User: A lone tyrosine stands out in a helical site on the flagellar protein FlgN from a Tissierellia bacterium. What does a minibinder need there?

Target: MEELLRCKLKEANKFKELTQRINELSIKTEHVNVDSLIEERQGIIDNIDKINLTIKEEKSKEDYVETEEIKRINKEISRVFVKAYEIDNQIRKNINNELKTIKKILNHPDANTMFNIKI

Starting binder: MNEDIEEEIKAMKELYKEIEAVLKEAKKLEKEAKEEGDEELSALLSQLIENLEEAKKLVKIFFKYFKYFLRFQEALLQ

In silico complex, binder last:
């Protein structure tokens, strides 16, 4: 169990680090690099899902005991994911601001004039 | 919470479709402007097309990001 949780903690730290790197890049000007980091981050979630399935199997054994070290590692994993979630909130806010800019392109005065002639 | 993100995903799908519809009309109008020899209108439409193609790429990346965030958020609720 402890080795599975240490593997999960390692993946959680990679997830957080990738999330930080995504937040440091301008999606508007570096969208190829950001897309690659998004895909890599998703691969880490897939790895965590596999580890979670094995953890569930170990927890279902009659001789399973939750030690203090298991509790400690689980708390650390939770702290890492909470930090990643906070960074992710900033990324989603930045995306929403860019979506407002894109909507301005659709409503640009020159573009609206040209399309109003059609309508 | 998940409902808010699902609404944003839906809005991004609708925005993507709107961009595609505007691109289709802009390309048609650009072709007509070139055929009529209206160089000024043709140049404006070419710039609009370029800007909308870039916007389409960005919305696709944003859509992917929000879709993958739902999976991350579900993992957090374990």
């Amino acid at each position: 169990m402890e080795e599975l949780l240490r593997c999960k903690l390692k993946e959680a730290n990679k997830f957080k680090e990738l999330t930080q790197r995504i937040n440091e890049l301008s999606i508007k000007t570096e969208h190829v690099n950001v897309d690659s980091l998004i895909e890599e981050r998703q691969g880490i979630i897939d790895n965590i899902d596999k580890i979670n399935l094995t953890i569930k199997e170990e927890k279902s054994k009659e001789d399973y005991v939750e030690t203090e070290e298991i509790k400690r590692i689980n708390k650390e994993i939770s702290r890492v994911f909470v930090k990643a979630y906070e960074i992710d909130n900033q990324i989603r806010k930045n995306i929403n601001n860019e979506l407002k800019t894109i909507k301005k392109i659709l409503n640009h005065p020159d573009a609206n004039t040209m399309f109003n002639i059609k309508i | 919470m998940n409902e808010d993100i699902e609404e944003e995903i839906k809005a991004m799908k609708e925005l993507y479709k709107e961009i595609e519809a505007v691109l289709k009309e802009a390309k048609k109008l650009e072709k007509e402007a070139k055929e009529e020899g209206d160089e000024e209108l043709s140049a404006l439409l070419s710039q609009l097309i370029e800007n909308l193609e870039e916007a389409k790429k960005l919305v696709k990346i944003f859509f992917k990001y929000f879709k993958y965030f739902l999976r991350f958020q579900e993992a957090l609720l374990q």

Reply: The structures and binding outcomes here are all predictions, with no affinity measurements behind them. Each step makes substitutions in the template, the best binder so far, and is compared with it.

User: Binder F62, in helix 2, lies against target I27, I95, E98 and L99. What does F62L do?

Reply: Predicted binding is much weaker, so F62 stays. Leucine keeps the hydrophobic partners but loses E98, and probably fills this space less well than the ring.

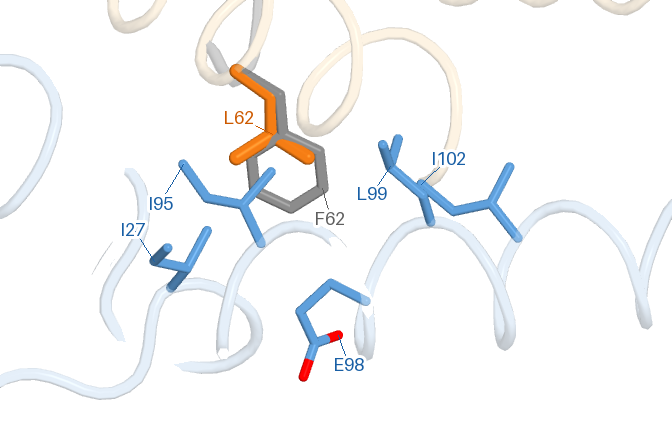
F62L is shown with the old side chain gray, the new one orange, and target I27, I95, E98 and L99 blue. Here and below, any dashes link polar atoms that lie close in one sampled model; the text counts only contacts that most of the models share.

User: Binder A75 has no steady partner. What about A75L?

Reply: It is expected to enhance affinity and enters the template. Leucine reaches target I45 and I48, apparently covering hydrophobic surface beyond alanine's reach.

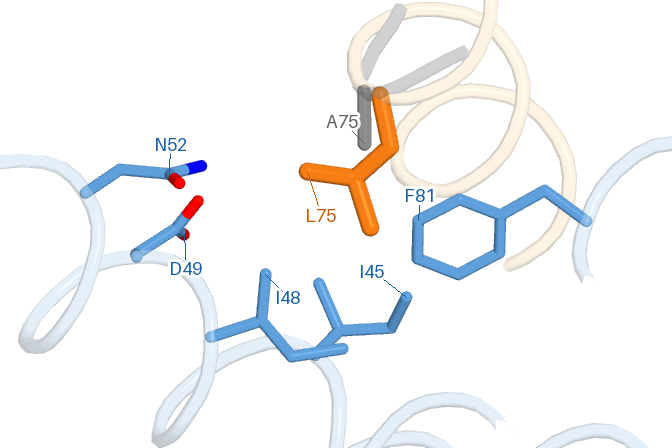
A75L appears with target I45, I48 and F81.

User: Binder L52 touches target I105, and binder I61 touches target H31. How do L52Y and I61V fare together?

Reply: The predicted effect is negative, and neither is kept. Tyrosine meets target L106 instead, while valine only grazes H31 and its neighbours. Poorer packing at either position could be responsible.

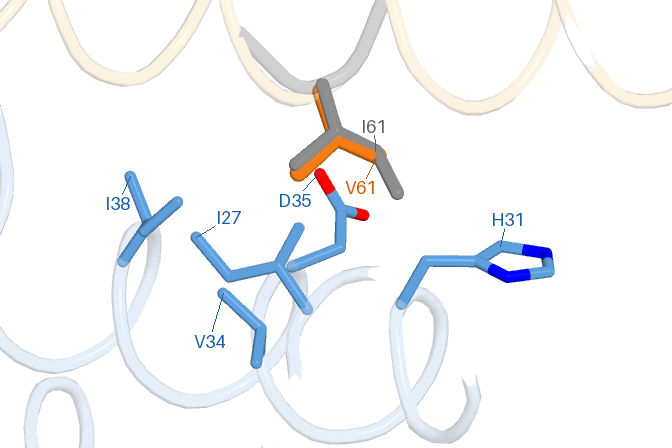
I61V appears with target H31, V34 and I38.

User: Binder Y65 nestles among target I22, I38, I91, R92 and I95, hydrogen bonding to R41 and D88. And Y65W?

Reply: Predicted binding is about the same, so tyrosine stays. Tryptophan loses the hydrogen bonds but retains much of the packing, suggesting that a large ring can compensate.

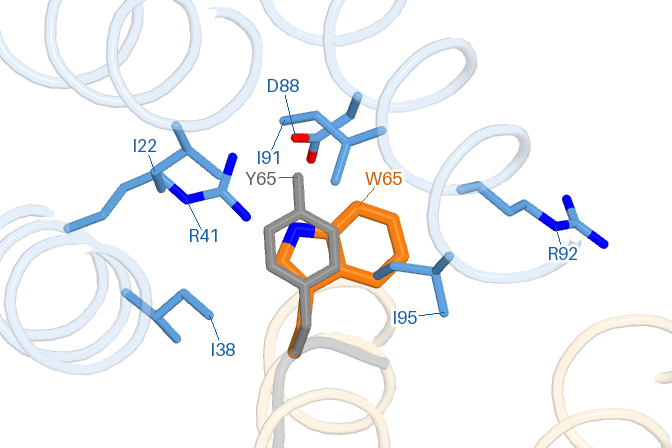
Y65W appears with target I38, R41, D88 and I91.

User: Binder K64 forms salt bridges with target D35 and E39 and touches I38. What follows from K64E?

Reply: It is expected to reduce affinity sharply and is dropped. Glutamate finds no lasting partner and the binder shifts, probably repelled by the acidic pair.

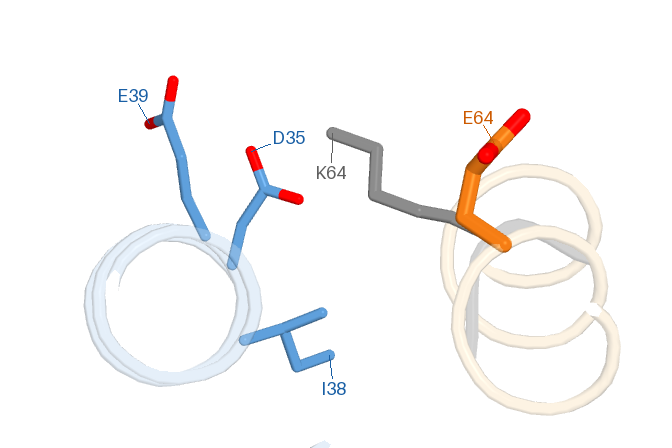
K64E appears with target D35, I38 and E39.

User: In helix 1, binder L15 meets target I102 and K103; in helix 2, L76 meets target F81 and Y85. What about L15V with L76D?

Reply: Predicted binding is weaker, so both leucines remain. Valine touches target L99 and K103, while aspartate hardly reaches the aromatic pair. A charge likely suits those rings poorly, though valine may share the blame.

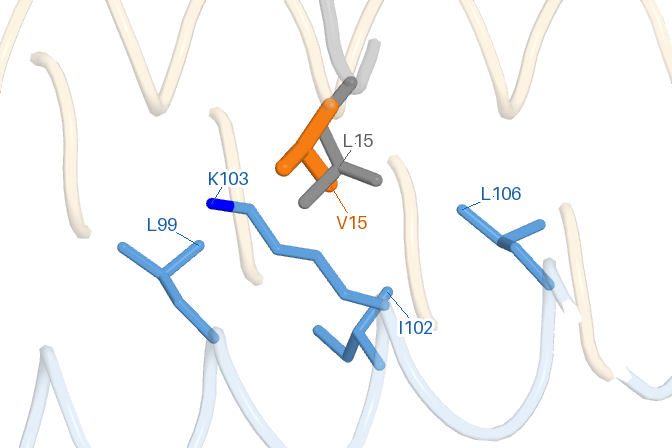
L15V appears with target L99, I102 and K103.

User: Binder L44 lacks a steady contact, while L75 rests against target I45 and I48. What do L44Q and L75G do?

Reply: This step is expected to hurt and is discarded. Glutamine touches target M114, glycine holds nothing, and the binder sits differently. Losing leucine's packing and helix stability is a plausible cause, but is not isolated.

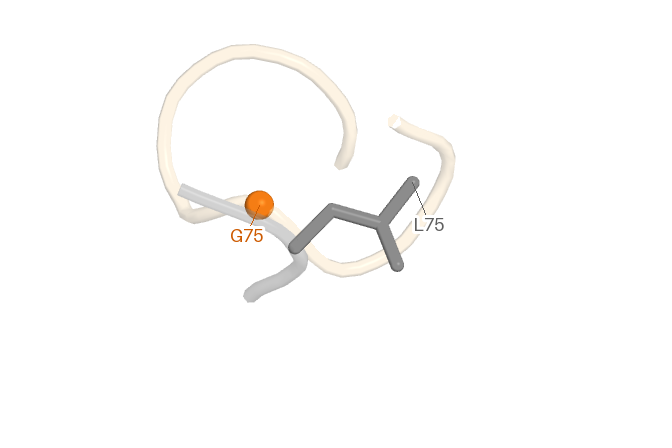
L75G is shown with the old binder laid onto the new pose and no target residue close enough to draw.

User: Binder F66 touches target R92 and I95, beside the binder's Y65 with its packing and hydrogen bonds. What about Y65S plus F66Y?

Reply: The predicted effect is negative, and the template stands. The binder adopts another pose, with serine bonding to target R41 and the new tyrosine touching Y85 and bonding to N89. Lost bulk at position 65 may be the cost.

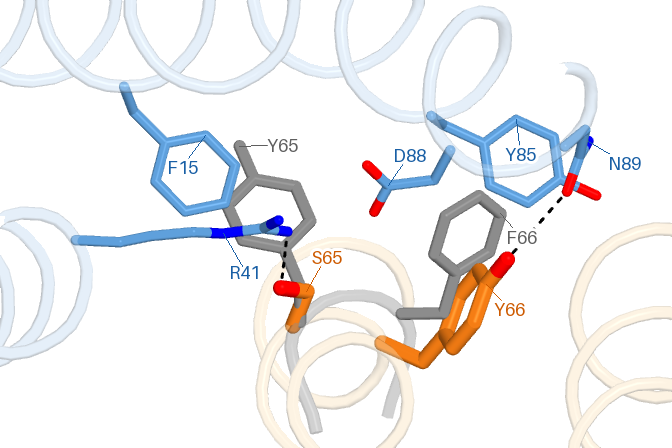
Y65S and F66Y appear with target R41, Y85 and N89, the old binder laid onto the new pose.

User: Y65H also replaces the tyrosine that spans target I22 to I95 and bonds to R41 and D88. How does it fare?

Reply: It is expected to reduce affinity, so tyrosine remains. Histidine preserves both hydrogen bonds, but its packing shrinks to target I38 and I91. Taken with tryptophan, this suggests that broad ring contact matters more than those bonds.

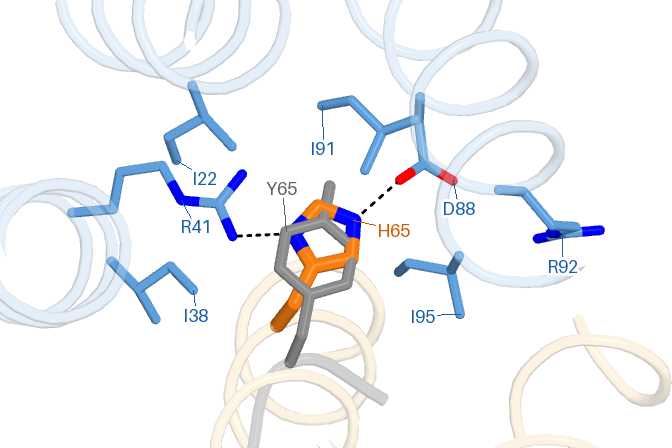
Y65H appears with target I38, R41, D88 and I91.

User: Binder V59 leans on target I102. What does V59A do?

Reply: Predicted binding is weaker, and valine stays. Alanine loses the contact, presumably because it is too short.

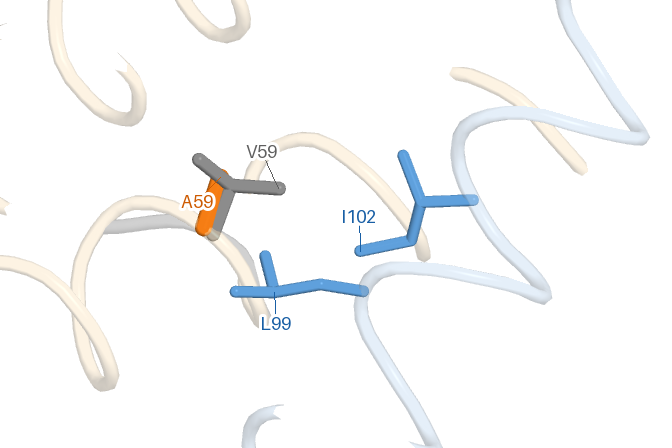
V59A appears with target L99 and I102.

User: Binder Q47 has no steady partner, and L48 skims target I105 and M114. Binder Y68 touches target I38 and Q42 and bonds to E39. What about Q47N, L48F and Y68N?

Reply: Predicted binding is stronger, and all three join the template. Binder N47 stays free, while F48 contacts target A111, M114 and F115. Binder N68 touches target I38 and hydrogen bonds to R41 and Q42. Fuller hydrophobic packing, the new bonds, or both could explain the gain.

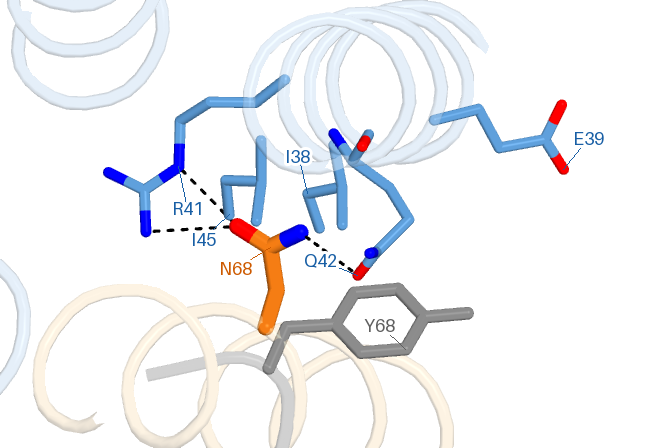
Y68N appears with target I38, E39, R41 and Q42.

User: Binder F66 contacts target R92 and I95; binder R71 touches target I45 and pairs with D49. What about F66D with R71A?

Reply: Expected affinity hardly changes, so neither is adopted. Aspartate only brushes R92, and alanine skims target Q42 and I45. The contacts do not explain why these losses cost so little.

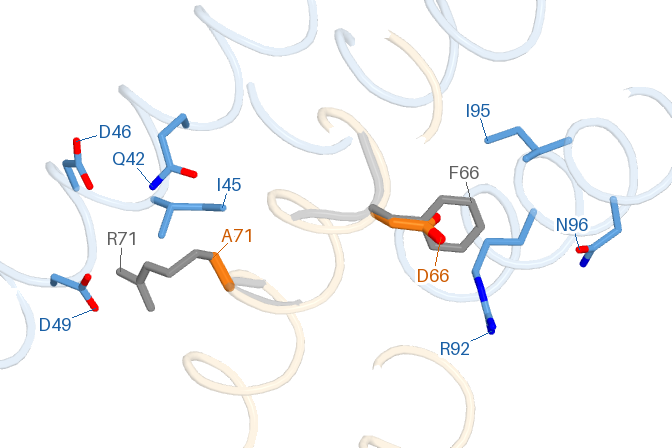
R71A and F66D appear with target I45, D49, R92 and I95.

User: Binder L58 sits against target I27, K28, H31 and I102. What if L58K accompanies R71N, replacing the arginine paired with target D49?

Reply: The predicted effect is positive, and both are carried forward. Lysine keeps H31 and forms a salt bridge with target E98, while asparagine bonds to Q42 and touches I45. Either new polar pairing may contribute.

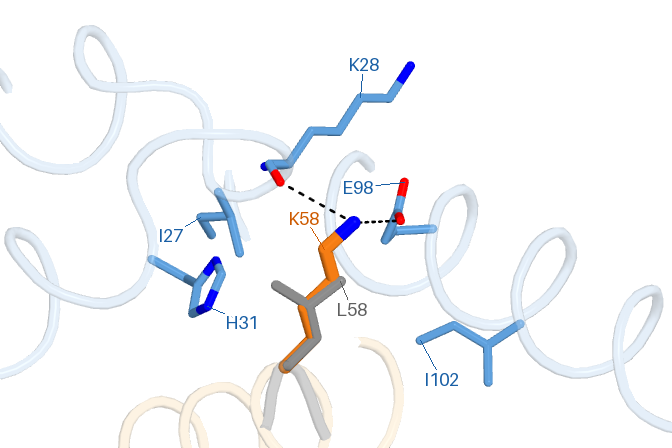
L58K appears with target H31, E98 and I102.

User: Binder E40 and E74 have no regular partners, and A55 touches target I102. What do E40Q, A55N and E74A do?

Reply: The predicted effect is neutral, leaving the template unchanged. Asparagine still meets I102 and the other two stay unengaged, which probably explains it.

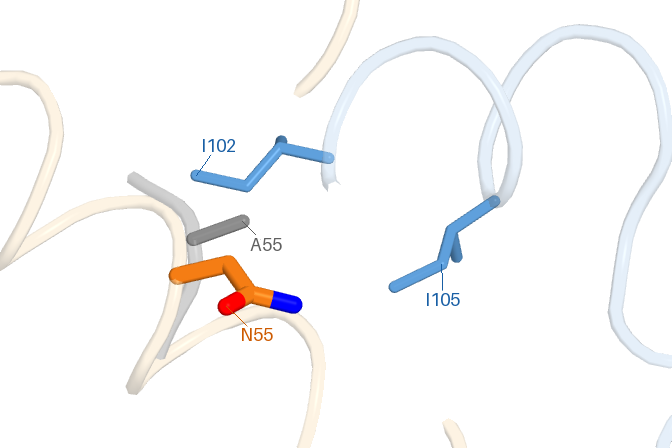
A55N appears with target I102 and I105.

User: Binder S42 makes no lasting target contact. And S42A?

Reply: Predicted binding is similar, and serine stays. Alanine finds no partner either, so the position seems peripheral.

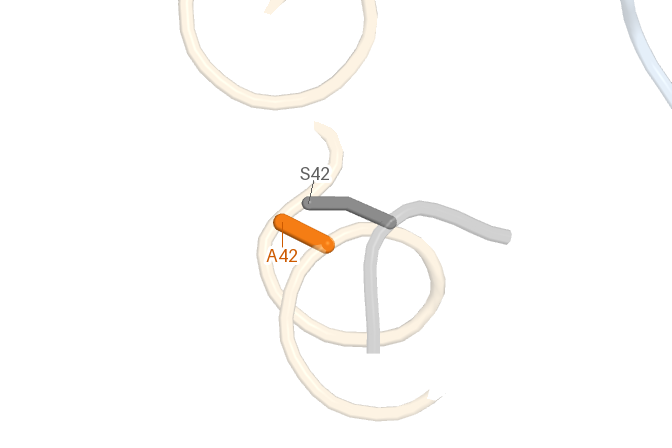
S42A is shown with no target residue near enough to draw.

User: Binder D4 grazes target R92, and binder L29 meets target F115. Binder N68 touches target I38 and bonds to R41 and Q42. What about D4Y, L29Y and N68D?

Reply: Together they are expected to hurt, and none is kept. Binder Y4 still only grazes R92, and Y29 adds target K118. Aspartate keeps Q42 and gains target I45, but loses I38 and the R41 bond. That rearrangement may be costly, though the tyrosines could also matter.

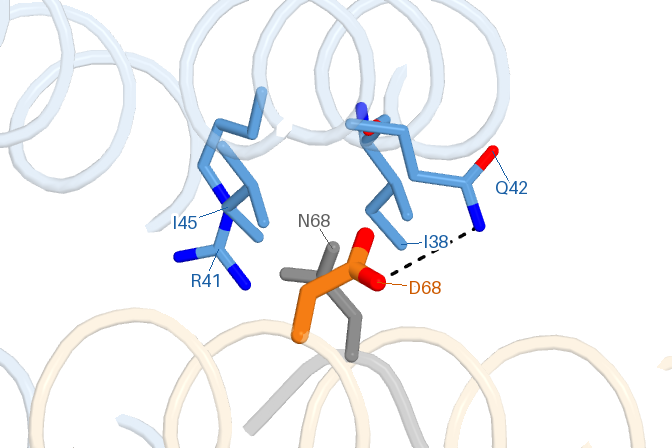
N68D appears with target I38, R41, Q42 and I45.

User: What about A55N alone, where alanine contacts target I102?

Reply: Expected affinity is essentially unchanged, so alanine remains. Asparagine keeps that contact, suggesting room for a slightly larger, polar side chain.

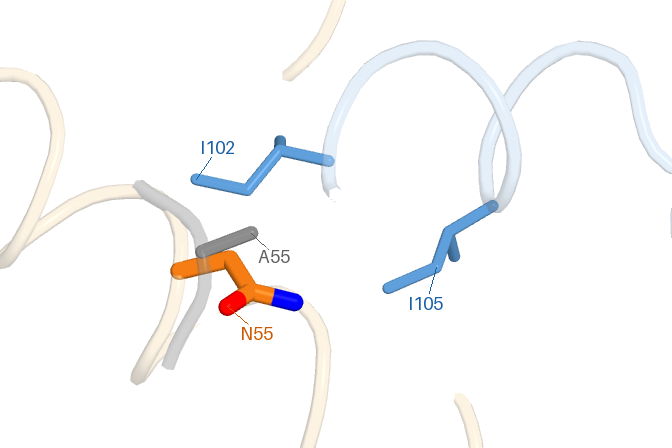
A55N is shown beside target I102 and I105.

User: Which design comes out best?

Reply: The template carrying Q47N, L48F, L58K, Y68N, R71N and A75L does. Its predicted binding is much stronger than the starting binder's, and its interface is modelled with confidence.

Final binder: MNEDIEEEIKAMKELYKEIEAVLKEAKKLEKEAKEEGDEELSALLSNFIENLEEAKKKVKIFFKYFKNFLNFQELLLQ

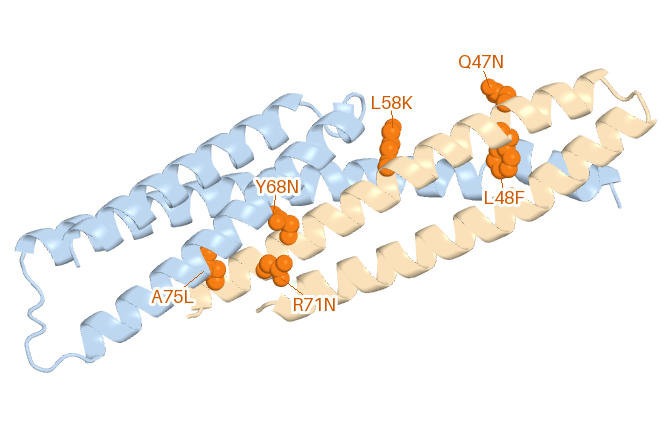
The whole complex shows the target pale blue, the binder pale orange, and side chains that differ from the start as orange spheres.

User: So what does this target want?

Reply: The predictions favor a long hydrophobic face on helix 2, bordered by matched polar groups. Single substitutions give the clearest evidence: phenylalanine at binder position 62 against target I95 and L99, a large aromatic at 65 against I38 and I91, lysine at 64 beside D35 and E39, valine at 59 against I102, and leucine at 75 near I48.

Grouped substitutions lend less certain support to phenylalanine at binder position 48 near target F115, lysine at 58 near E98, and asparagines at 68 and 71 bonding to Q42.

The predictions disfavor an acid at binder position 64 and smaller side chains at 59, 62 or 65. Glycine at 75 and aspartate at 68 or 76 also look unfavorable, although each appears only alongside other substitutions.